# Reading a nanobody's interface with a DUF2283 protein

The target is a bacterial DUF2283 domain-containing protein: MRLEYFPDTDTLYIQLTDVRGADAQEVAEDVVLDFDDKGNVIGIEIEHASRRMNLRDLHVSALPQAV

The starting binder is a 126-residue nanobody: EVQLVESGGGLVQPGGSLRLSCAASGRTDSTYIMAWFRQAPGQEREFVAGISWRRGITLYADSVRGRFTNSRDNSKNTLYLQMNSLRAEDTAVYYCAASQNRILLDSIDEDSLDYWGQGTLVTVSS

A model of the two together, with the target as the first chain:
Amino acid sequence: MRLEYFPDTDTLYIQLTDVRGADAQEVAEDVVLDFDDKGNVIGIEIEHASRRMNLRDLHVSALPQAV
Amino acid sequence: EVQLVESGGGLVQPGGSLRLSCAASGRTDSTYIMAWFRQAPGQEREFVAGISWRRGITLYADSVRGRFTNSRDNSKNTLYLQMNSLRAEDTAVYYCAASQNRILLDSIDEDSLDYWGQGTLVTVSS
């Protein structure tokens, strides 16, 4: 999973899988899902991200760790 | 309801450089993709370079990779194409295009773009 912020457009992107996308749909205001050709969600785009969350404060817990 | 105006075309010698601009106006707040296409005389229009507007991710045709750089200025709603190491085969009318539908950069083709500029001529000749 990859999390990336784009400051000049205030966009946060969450890449769930490294699969080629086929479609995208805005499912709520400022929230767009990317889909593969089978309808699986492969990415999440959050627009106006700094208005919706504190980008300086990321808490991660209970994620599996490989090493 | 987006208007696209290309500029910066002209005559240049092989090995030279040229920068094209595409100014977008109108309802630009929902533009997701912008791209450059080109058409040489007697040829079909072909993809040159694309950019995802919000994420700034670029894709290039193989024939121009390493020589052309696509970029954007979000504050001016302007797309740029920096063309270096120009060759005679780069001679064409260059078109700016945009989509206000959500499409992915990997899926860009001529039919997926909603708005087109009128084109700017680039001639590479000795």
């Amino acid at each position: 999973m990859r999390l990336e912020y784009f400051p000049d457009t205030d966009t946060l992107y969450i890449q769930l899988t490294d699969v080629r996308g086929a479609d995208a749909q805005e499912v709520a205001e400022d929230v767009v899902l990317d889909f593969d050709d089978k309808g699986n969600v492969i990415g999440i785009e959050i627009e106006h991200a700094s208005r919706r969350m504190n980008l300086r404060d990321l808490h991660v817990s209970a994620l599996p760790q490989a090493v | 309801e987006v208007q696209l105006v290309e500029s910066g075309g002209g005559l240049v010698q092989p090995g030279g450089s040229l920068r094209l601009s595409c100014a977008a106006s109108g309802r630009t707040d929902s533009t997701y993709i912008m791209a450059w296409f080109r058409q040489a005389p007697g040829q079909e229009r072909e993809f040159v370079a694309g950019i995802s507007w919000r994420r700034g991710i670029t894709l290039y045709a193989d024939s121009v990779r390493g020589r052309f750089t696509n970029s954007r200025d979000n504050s001016k709603n302007t797309l740029y194409l920096q063309m270096n190491s120009l060759r005679a085969e780069d001679t064409a009318v260059y078109y700016c295009a945009a989509s206000q539908n959500r499409i992915l950069l990997d899926s860009i083709d001529e039919d997926s773009l909603d708005y087109w500029g009128q084109g700017t001529l680039v001639t590479v000749s000795s």

The site spans target strands and neighbouring loops. It combines acidic residues such as Asp34, Glu45 and Glu47 with the aromatic Phe6 and Tyr13 and a stretch from Arg20 to Glu26. Numbering is sequential along each chain and follows no antibody scheme.

Every structure and outcome here is a computed prediction, not a laboratory measurement. Each design alters the baseline, the best binder so far, and is compared with it.

## Glycine in place of Arg54

Arg54, in the binder's CDR2 loop, hydrogen-bonds to the target's Thr9 and Thr11 and forms a salt bridge with Glu47. Is glycine's effect on affinity positive, negative or null?

Negative, the prediction says. No reliable bound pose emerges, probably because glycine has no side chain to sustain that polar network.

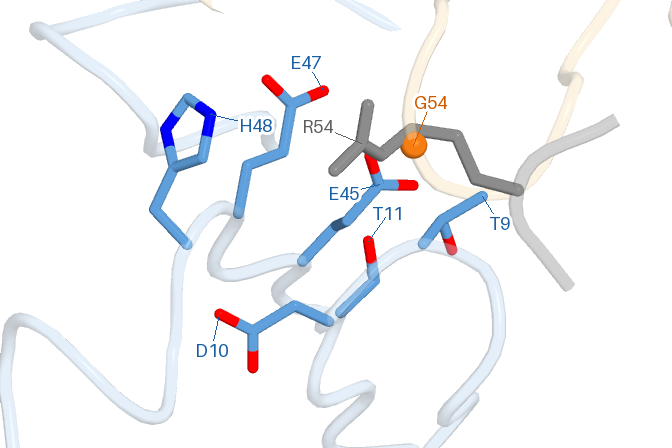
Glycine (orange) in place of Arg54 (gray), with target residues including Thr9, Thr11 and Glu47 in blue. Only one of the repeated predictions is pictured each time, with dashes for its possible hydrogen bonds; the text counts only contacts that most of the models share.

## Leucine in place of Arg55, glutamate in place of Leu104, glycine in place of Ser107

Arg55, in CDR2, rests against the target's Phe6 and Tyr13 and pairs with Asp34 and Glu45. In CDR3, Leu104 touches the target's Gly21 and Ala22, while Ser107 has no steady partner. Which binds more strongly, this design or the baseline?

The baseline is predicted to. The variant cannot be placed with confidence. Removing a positive charge and adding a negative one may suit this acidic site poorly.

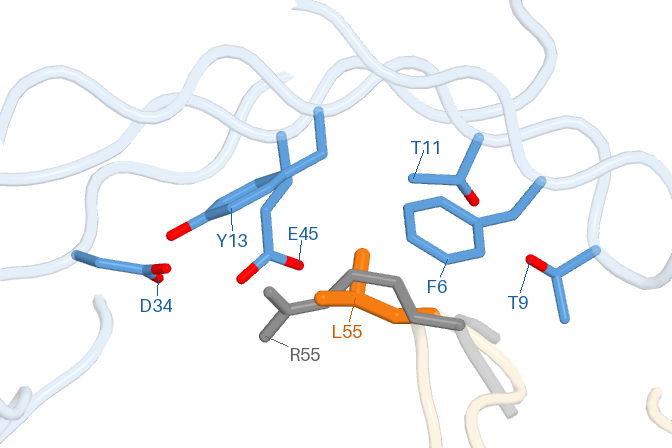
Leucine in place of Arg55, with target Phe6, Tyr13, Asp34 and Glu45.

## Aspartate in place of Arg55, valine in place of Arg102, glutamate in place of Asp106

Like Arg55, CDR3's Arg102 pairs with the target's Glu45, and it also touches Ala24 and Val32. Asp106 lies against the target's Arg20. Would you expect these substitutions to destabilise the complex?

Yes, the modelled complex is less stable, and its pose is uncertain. Lost charge attraction is a plausible cause, though no single substitution can be blamed.

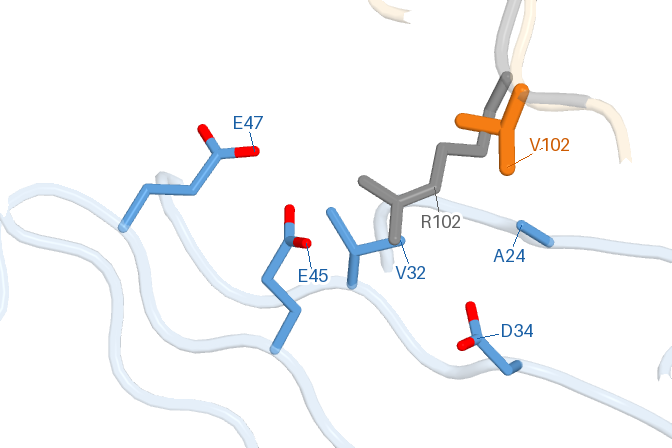
Valine in place of Arg102, overlaid on the baseline pose, with target Ala24, Val32 and Glu45.

## Isoleucine in place of Arg54

Besides its polar bonds, Arg54 presses against the target's Thr11 and Glu47. Does hydrophobic isoleucine compromise binding?

Yes, predicted binding suffers, and no dependable pose appears. Bulk alone apparently cannot replace arginine's reach, charge and hydrogen bonds.

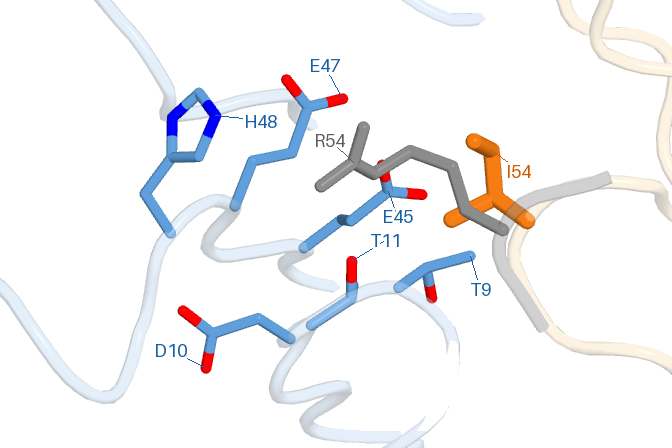
Isoleucine in place of Arg54, with target Thr9, Thr11 and Glu47.

## Histidine in place of Ser107

Ser107 makes no lasting contact with the target. Does histidine raise affinity, lower it or leave it alone?

Predicted affinity stays about the same. The histidine reaches the target's Ala22, but that contact seems to add little, and serine stays.

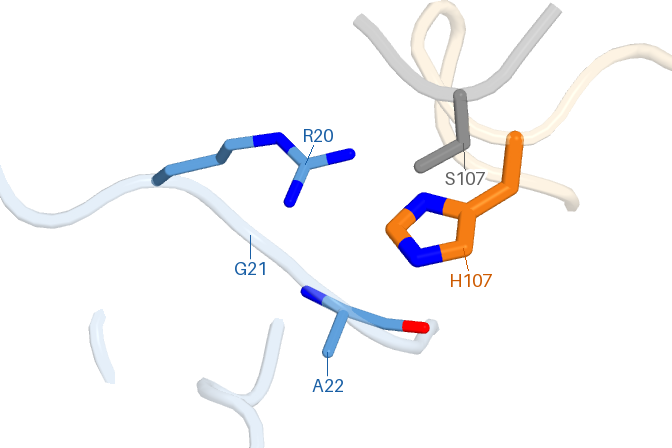
Histidine in place of Ser107, with target Arg20, Gly21 and Ala22.

## Alanine in place of Leu104

Leu104 sits against the target's Gly21 and Ala22. Which binds more strongly, the alanine design or the baseline?

Neither; they look equivalent in the prediction. Alanine keeps the same partners, suggesting that leucine's extra carbons contribute little.

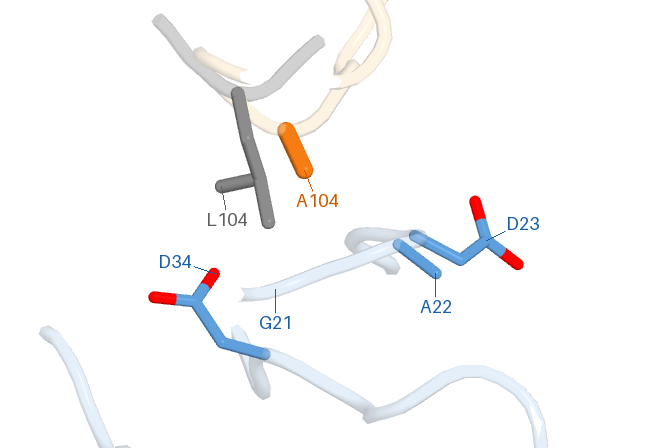
Alanine in place of Leu104, with target Gly21 and Ala22.

## Isoleucine in place of Leu104

Isoleucine moves the branch point of the side chain touching the target's Gly21 and Ala22. Would you expect that to destabilise the complex?

No, computed stability is about the same. Contact extends to the target's Asp23, but reshaping a hydrocarbon here seems to matter little. The starting binder remains the baseline.

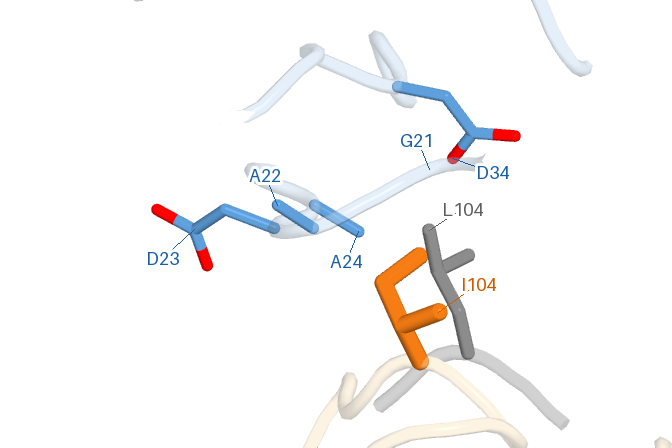
Isoleucine in place of Leu104, with target Gly21, Ala22 and Asp23.

## Asparagine in place of Asp106

Asp106 leans on the target's Arg20, and asparagine is its neutral counterpart. Does the substitution compromise binding?

It doesn't; predicted binding strengthens, and this design becomes the baseline. Asn106 hydrogen-bonds to the backbone of the target's Gly21. Its amide can donate a hydrogen bond where aspartate cannot, which may explain the gain.

Nearby, the binder's Arg102 leaves the target's Ala24 and Glu45 for Glu26, and the binder's Leu104 picks up Ala24.

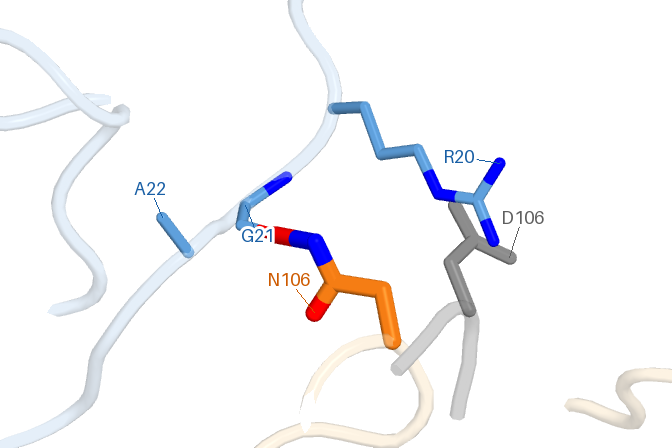
Asparagine in place of Asp106, with target Arg20, Gly21 and Ala22.

## Histidine in place of Leu104

Leu104 now lies along the target from Gly21 to Ala24. Is histidine's effect on affinity positive, negative or null?

Strongly positive in the prediction, so histidine joins the baseline. It touches the target's Gly21, Ala22, Asp23 and Asp34, and a polar ring probably suits those acids better than a hydrocarbon does. Elsewhere, Tyr32 in CDR1 gains a hydrogen bond and close contact with the target's Glu45, while Arg102 loses a salt bridge to the target's Glu26.

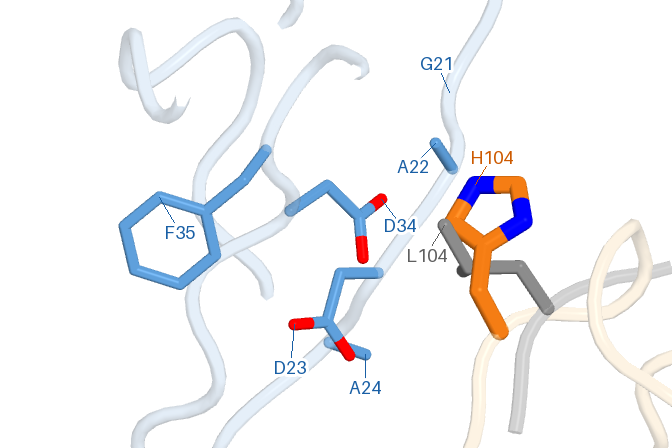
Histidine in place of Leu104, with target Gly21, Ala22, Asp23 and Asp34.

## Arginine in place of Tyr32, lysine in place of Arg54, serine in place of Arg55

Tyr32 bonds to the target's Glu45, Arg54 to its Thr9, Thr11 and Glu47, and Arg55 meets its Phe6, Tyr13, Asp34 and Glu45. Does this design or the baseline bind more strongly?

The baseline, by a wide predicted margin. The variant has no trustworthy pose despite an unchanged net charge, which suggests that side-chain shape and placement matter too.

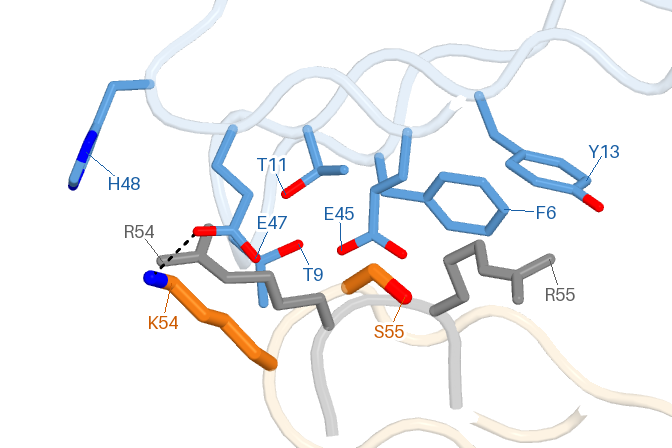
Lysine in place of Arg54 and serine in place of Arg55, with target Phe6, Thr11, Tyr13 and Glu47.

## Threonine in place of Ser99, lysines in place of Asn101 and Arg102

In CDR3, Ser99 and Asn101 have no steady target partners. Arg102 touches the target's Glu26 and Val32 and pairs with Glu47. Would you expect these substitutions to destabilise the complex?

No, the complex is predicted to be more stable, and all three carry forward. Lys102 keeps arginine's contacts and adds a salt bridge to Glu26. Thr99 and Lys101 make no steady contact, and Ser107 loses a hydrogen bond to the backbone of the target's Ala22. The new bridge or the added positive charge may help, but this design cannot separate them.

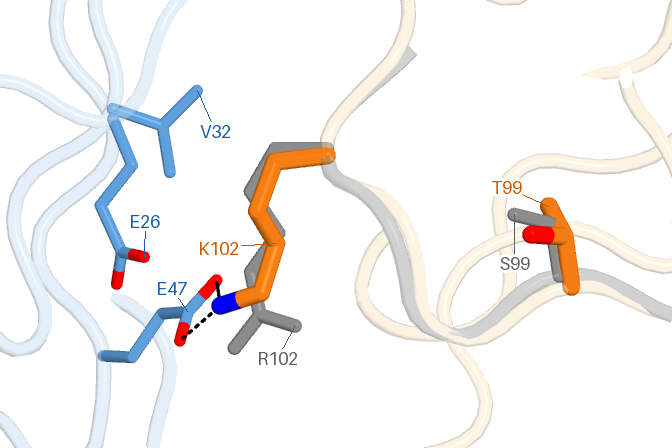
Lysine in place of Arg102 and threonine in place of Ser99, with target Glu26, Val32 and Glu47.

## Glutamate in place of Arg54, phenylalanine in place of His104, lysine in place of Asn106

Arg54 pairs with the target's Glu47, His104 touches its Asp23 and Asp34, and Asn106 bonds to its Gly21. Does replacing them compromise binding?

Yes, predicted binding falls sharply, leaving no credible pose. Glu54 may be repelled by the target's Glu47, although the CDR3 substitutions could also contribute.

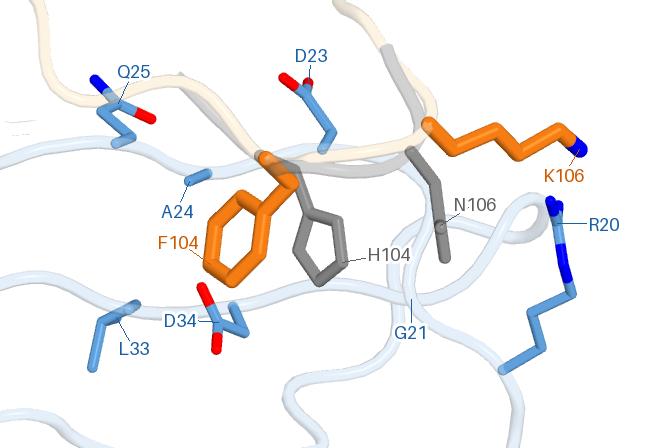
Phenylalanine in place of His104 and lysine in place of Asn106, overlaid on the baseline pose, with target Arg20, Gly21, Asp23 and Asp34.

## Leucine in place of Lys102

Lys102 bridges the target's Glu26 and Glu47 and touches Val32. Is leucine's effect on affinity positive, negative or null?

Strongly negative, as computed. Leucine contacts the target's Ala24, Gln25, Glu26 and Val32 but cannot form salt bridges. Tyr32 also loses the target's Glu45 and His104 its Asp34, though Ser107 regains its backbone bond. Charge pairing appears more valuable here than nonpolar contact.

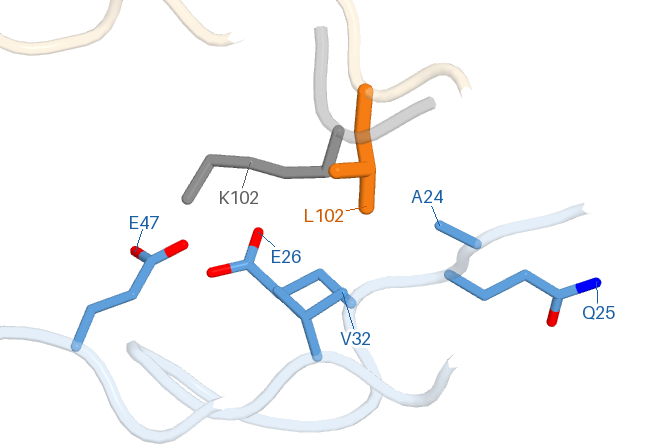
Leucine in place of Lys102, with target Ala24, Glu26, Val32 and Glu47.

## Serine in place of Arg54, arginines in place of Lys102 and Asn106

Arg54 holds the target's Thr9, Thr11 and Glu47, Lys102 its Glu26 and Glu47, and Asn106 its Arg20 and Gly21. Which binds more strongly, this design or the baseline?

The baseline is predicted to be far stronger. Ser54 keeps a backbone bond to the target's Thr9 and bonds to Glu45, but loses the Glu47 bridge and the Thr11 hydrogen bond. Arg102 lacks the Glu26 bridge, and Arg106 merely touches the target's Ala22. The lost polar bonds are the likely cost.

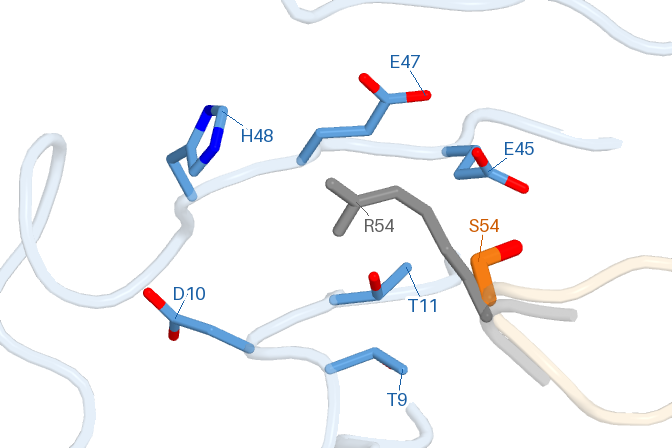
Serine in place of Arg54, with target Thr9, Thr11, Glu45 and Glu47.

## Aspartate in place of Arg55

In this baseline, Arg55's steady partners are the target's Phe6 and Tyr13. Would you expect aspartate to destabilise the complex?

Yes, the modelled complex is much less stable. Asp55 touches only Phe6. The binder's Arg54 shifts toward the target's Tyr13, Asp34 and Glu45, giving up side-chain bonds to Thr9 and Thr11. A short acid probably both covers the rings poorly and repels nearby acids.

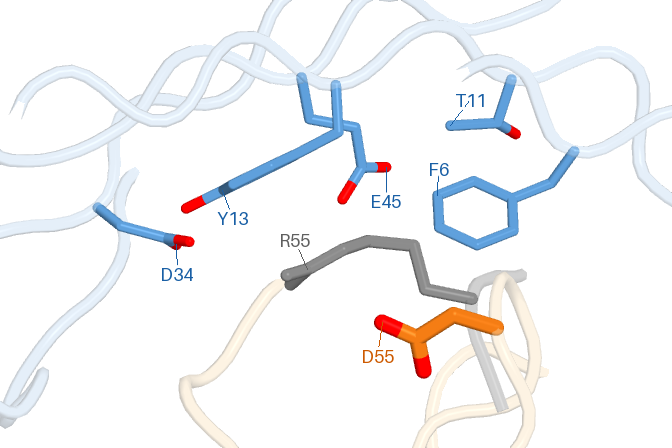
Aspartate in place of Arg55, with target Phe6, Tyr13, Asp34 and Glu45.

## Arginine in place of Lys102

Lys102 pairs with the target's Glu26 and Glu47 beside Val32. Does restoring arginine compromise binding?

No, predicted binding is intact, and the baseline keeps lysine. Arginine retains everything but the Glu26 salt bridge, so either positive residue seems adequate. That bridge alone is therefore unlikely to explain the earlier three-substitution gain, which the contacts leave unresolved.

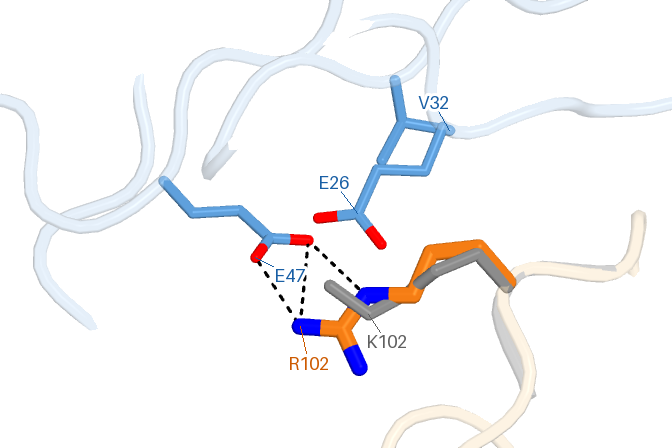
Arginine in place of Lys102, with target Glu26, Val32 and Glu47.

## Valine in place of Arg55

Arg55 lies across the target's Phe6 and Tyr13. Does hydrophobic valine raise affinity, lower it or leave it alone?

It lowers predicted affinity greatly. Like aspartate, valine reaches Phe6 but misses Tyr13. Because valine is neutral, repulsion cannot be the whole explanation at this position; arginine's length and positive charge probably matter.

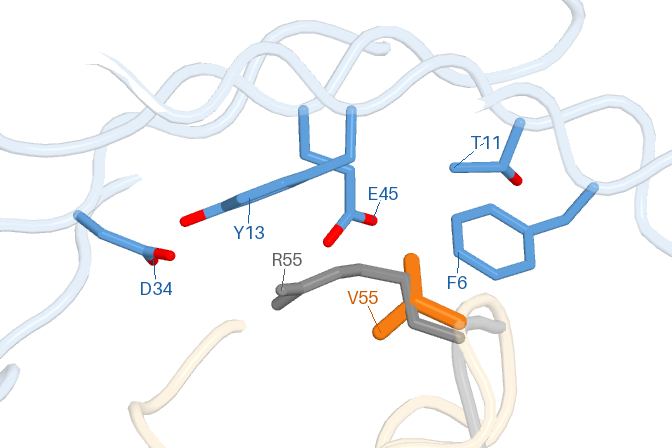
Valine in place of Arg55, with target Phe6 and Tyr13.

## Lysine in place of Arg55, leucine in place of Lys102, valine in place of Asn106

Arg55 covers the target's Phe6 and Tyr13, Lys102 bridges its Glu26 and Glu47, and Asn106 bonds to its Gly21. How does this design rank against the baseline?

The baseline binds far more strongly in the prediction, and the variant's pose is unresolved. Leu102 is already costly by itself, so this says little about whether lysine can replace Arg55.

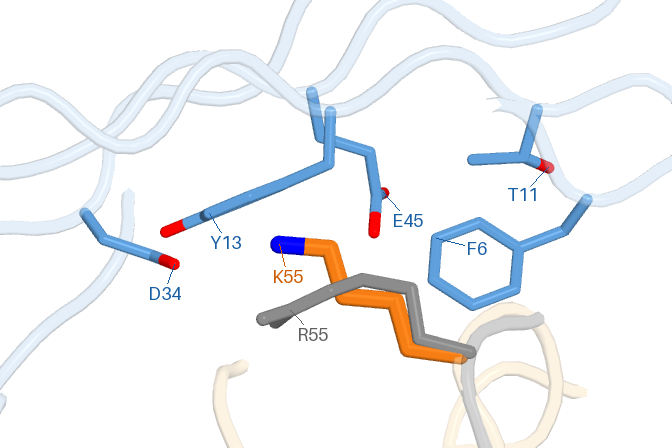
Lysine in place of Arg55, overlaid on the baseline pose, with target Phe6, Tyr13, Asp34 and Glu45.

## What this target wants

The best design carries Thr99, Lys101, Lys102, His104 and Asn106: EVQLVESGGGLVQPGGSLRLSCAASGRTDSTYIMAWFRQAPGQEREFVAGISWRRGITLYADSVRGRFTNSRDNSKNTLYLQMNSLRAEDTAVYYCAATQKKIHLNSIDEDSLDYWGQGTLVTVSS

It is predicted to bind far better than the starting binder, with moderate confidence in the modelled interface.

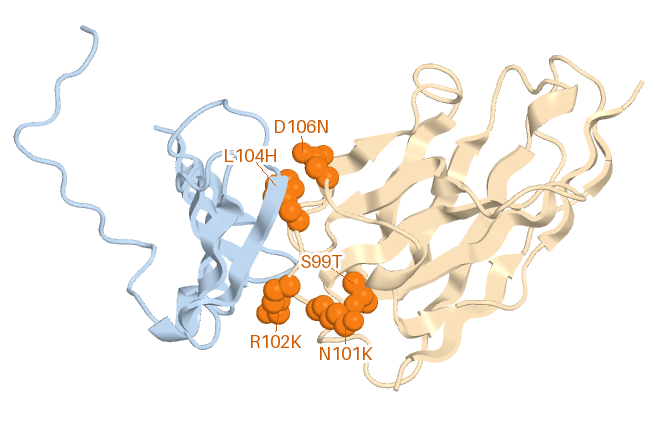
The final complex, with the target pale blue, the binder pale orange and side chains that differ from the start as orange spheres.

In CDR2, the predictions favor arginine at 54, bonding to the target's Thr9, Thr11 and Glu47, and at 55, spanning its Phe6 and Tyr13. In CDR3, they favor lysine or arginine at 102 for the target's Glu47, histidine at 104 beside its Asp23 and Asp34, and asparagine at 106 for its Gly21 backbone.

The binder's Tyr32 also engages the target's Glu45, and framework residues Arg72 and Asn74 engage its Asp8, though none is tested alone. Binder position 107 tolerates histidine without clear benefit.

The predictions argue against short or acidic side chains at binder positions 54 and 55, and against trading the positive charge at 54, 55 or 102 for hydrophobic contact. They favor long, positive side chains over the target's acidic strands, with polar groups along the stretch beside them.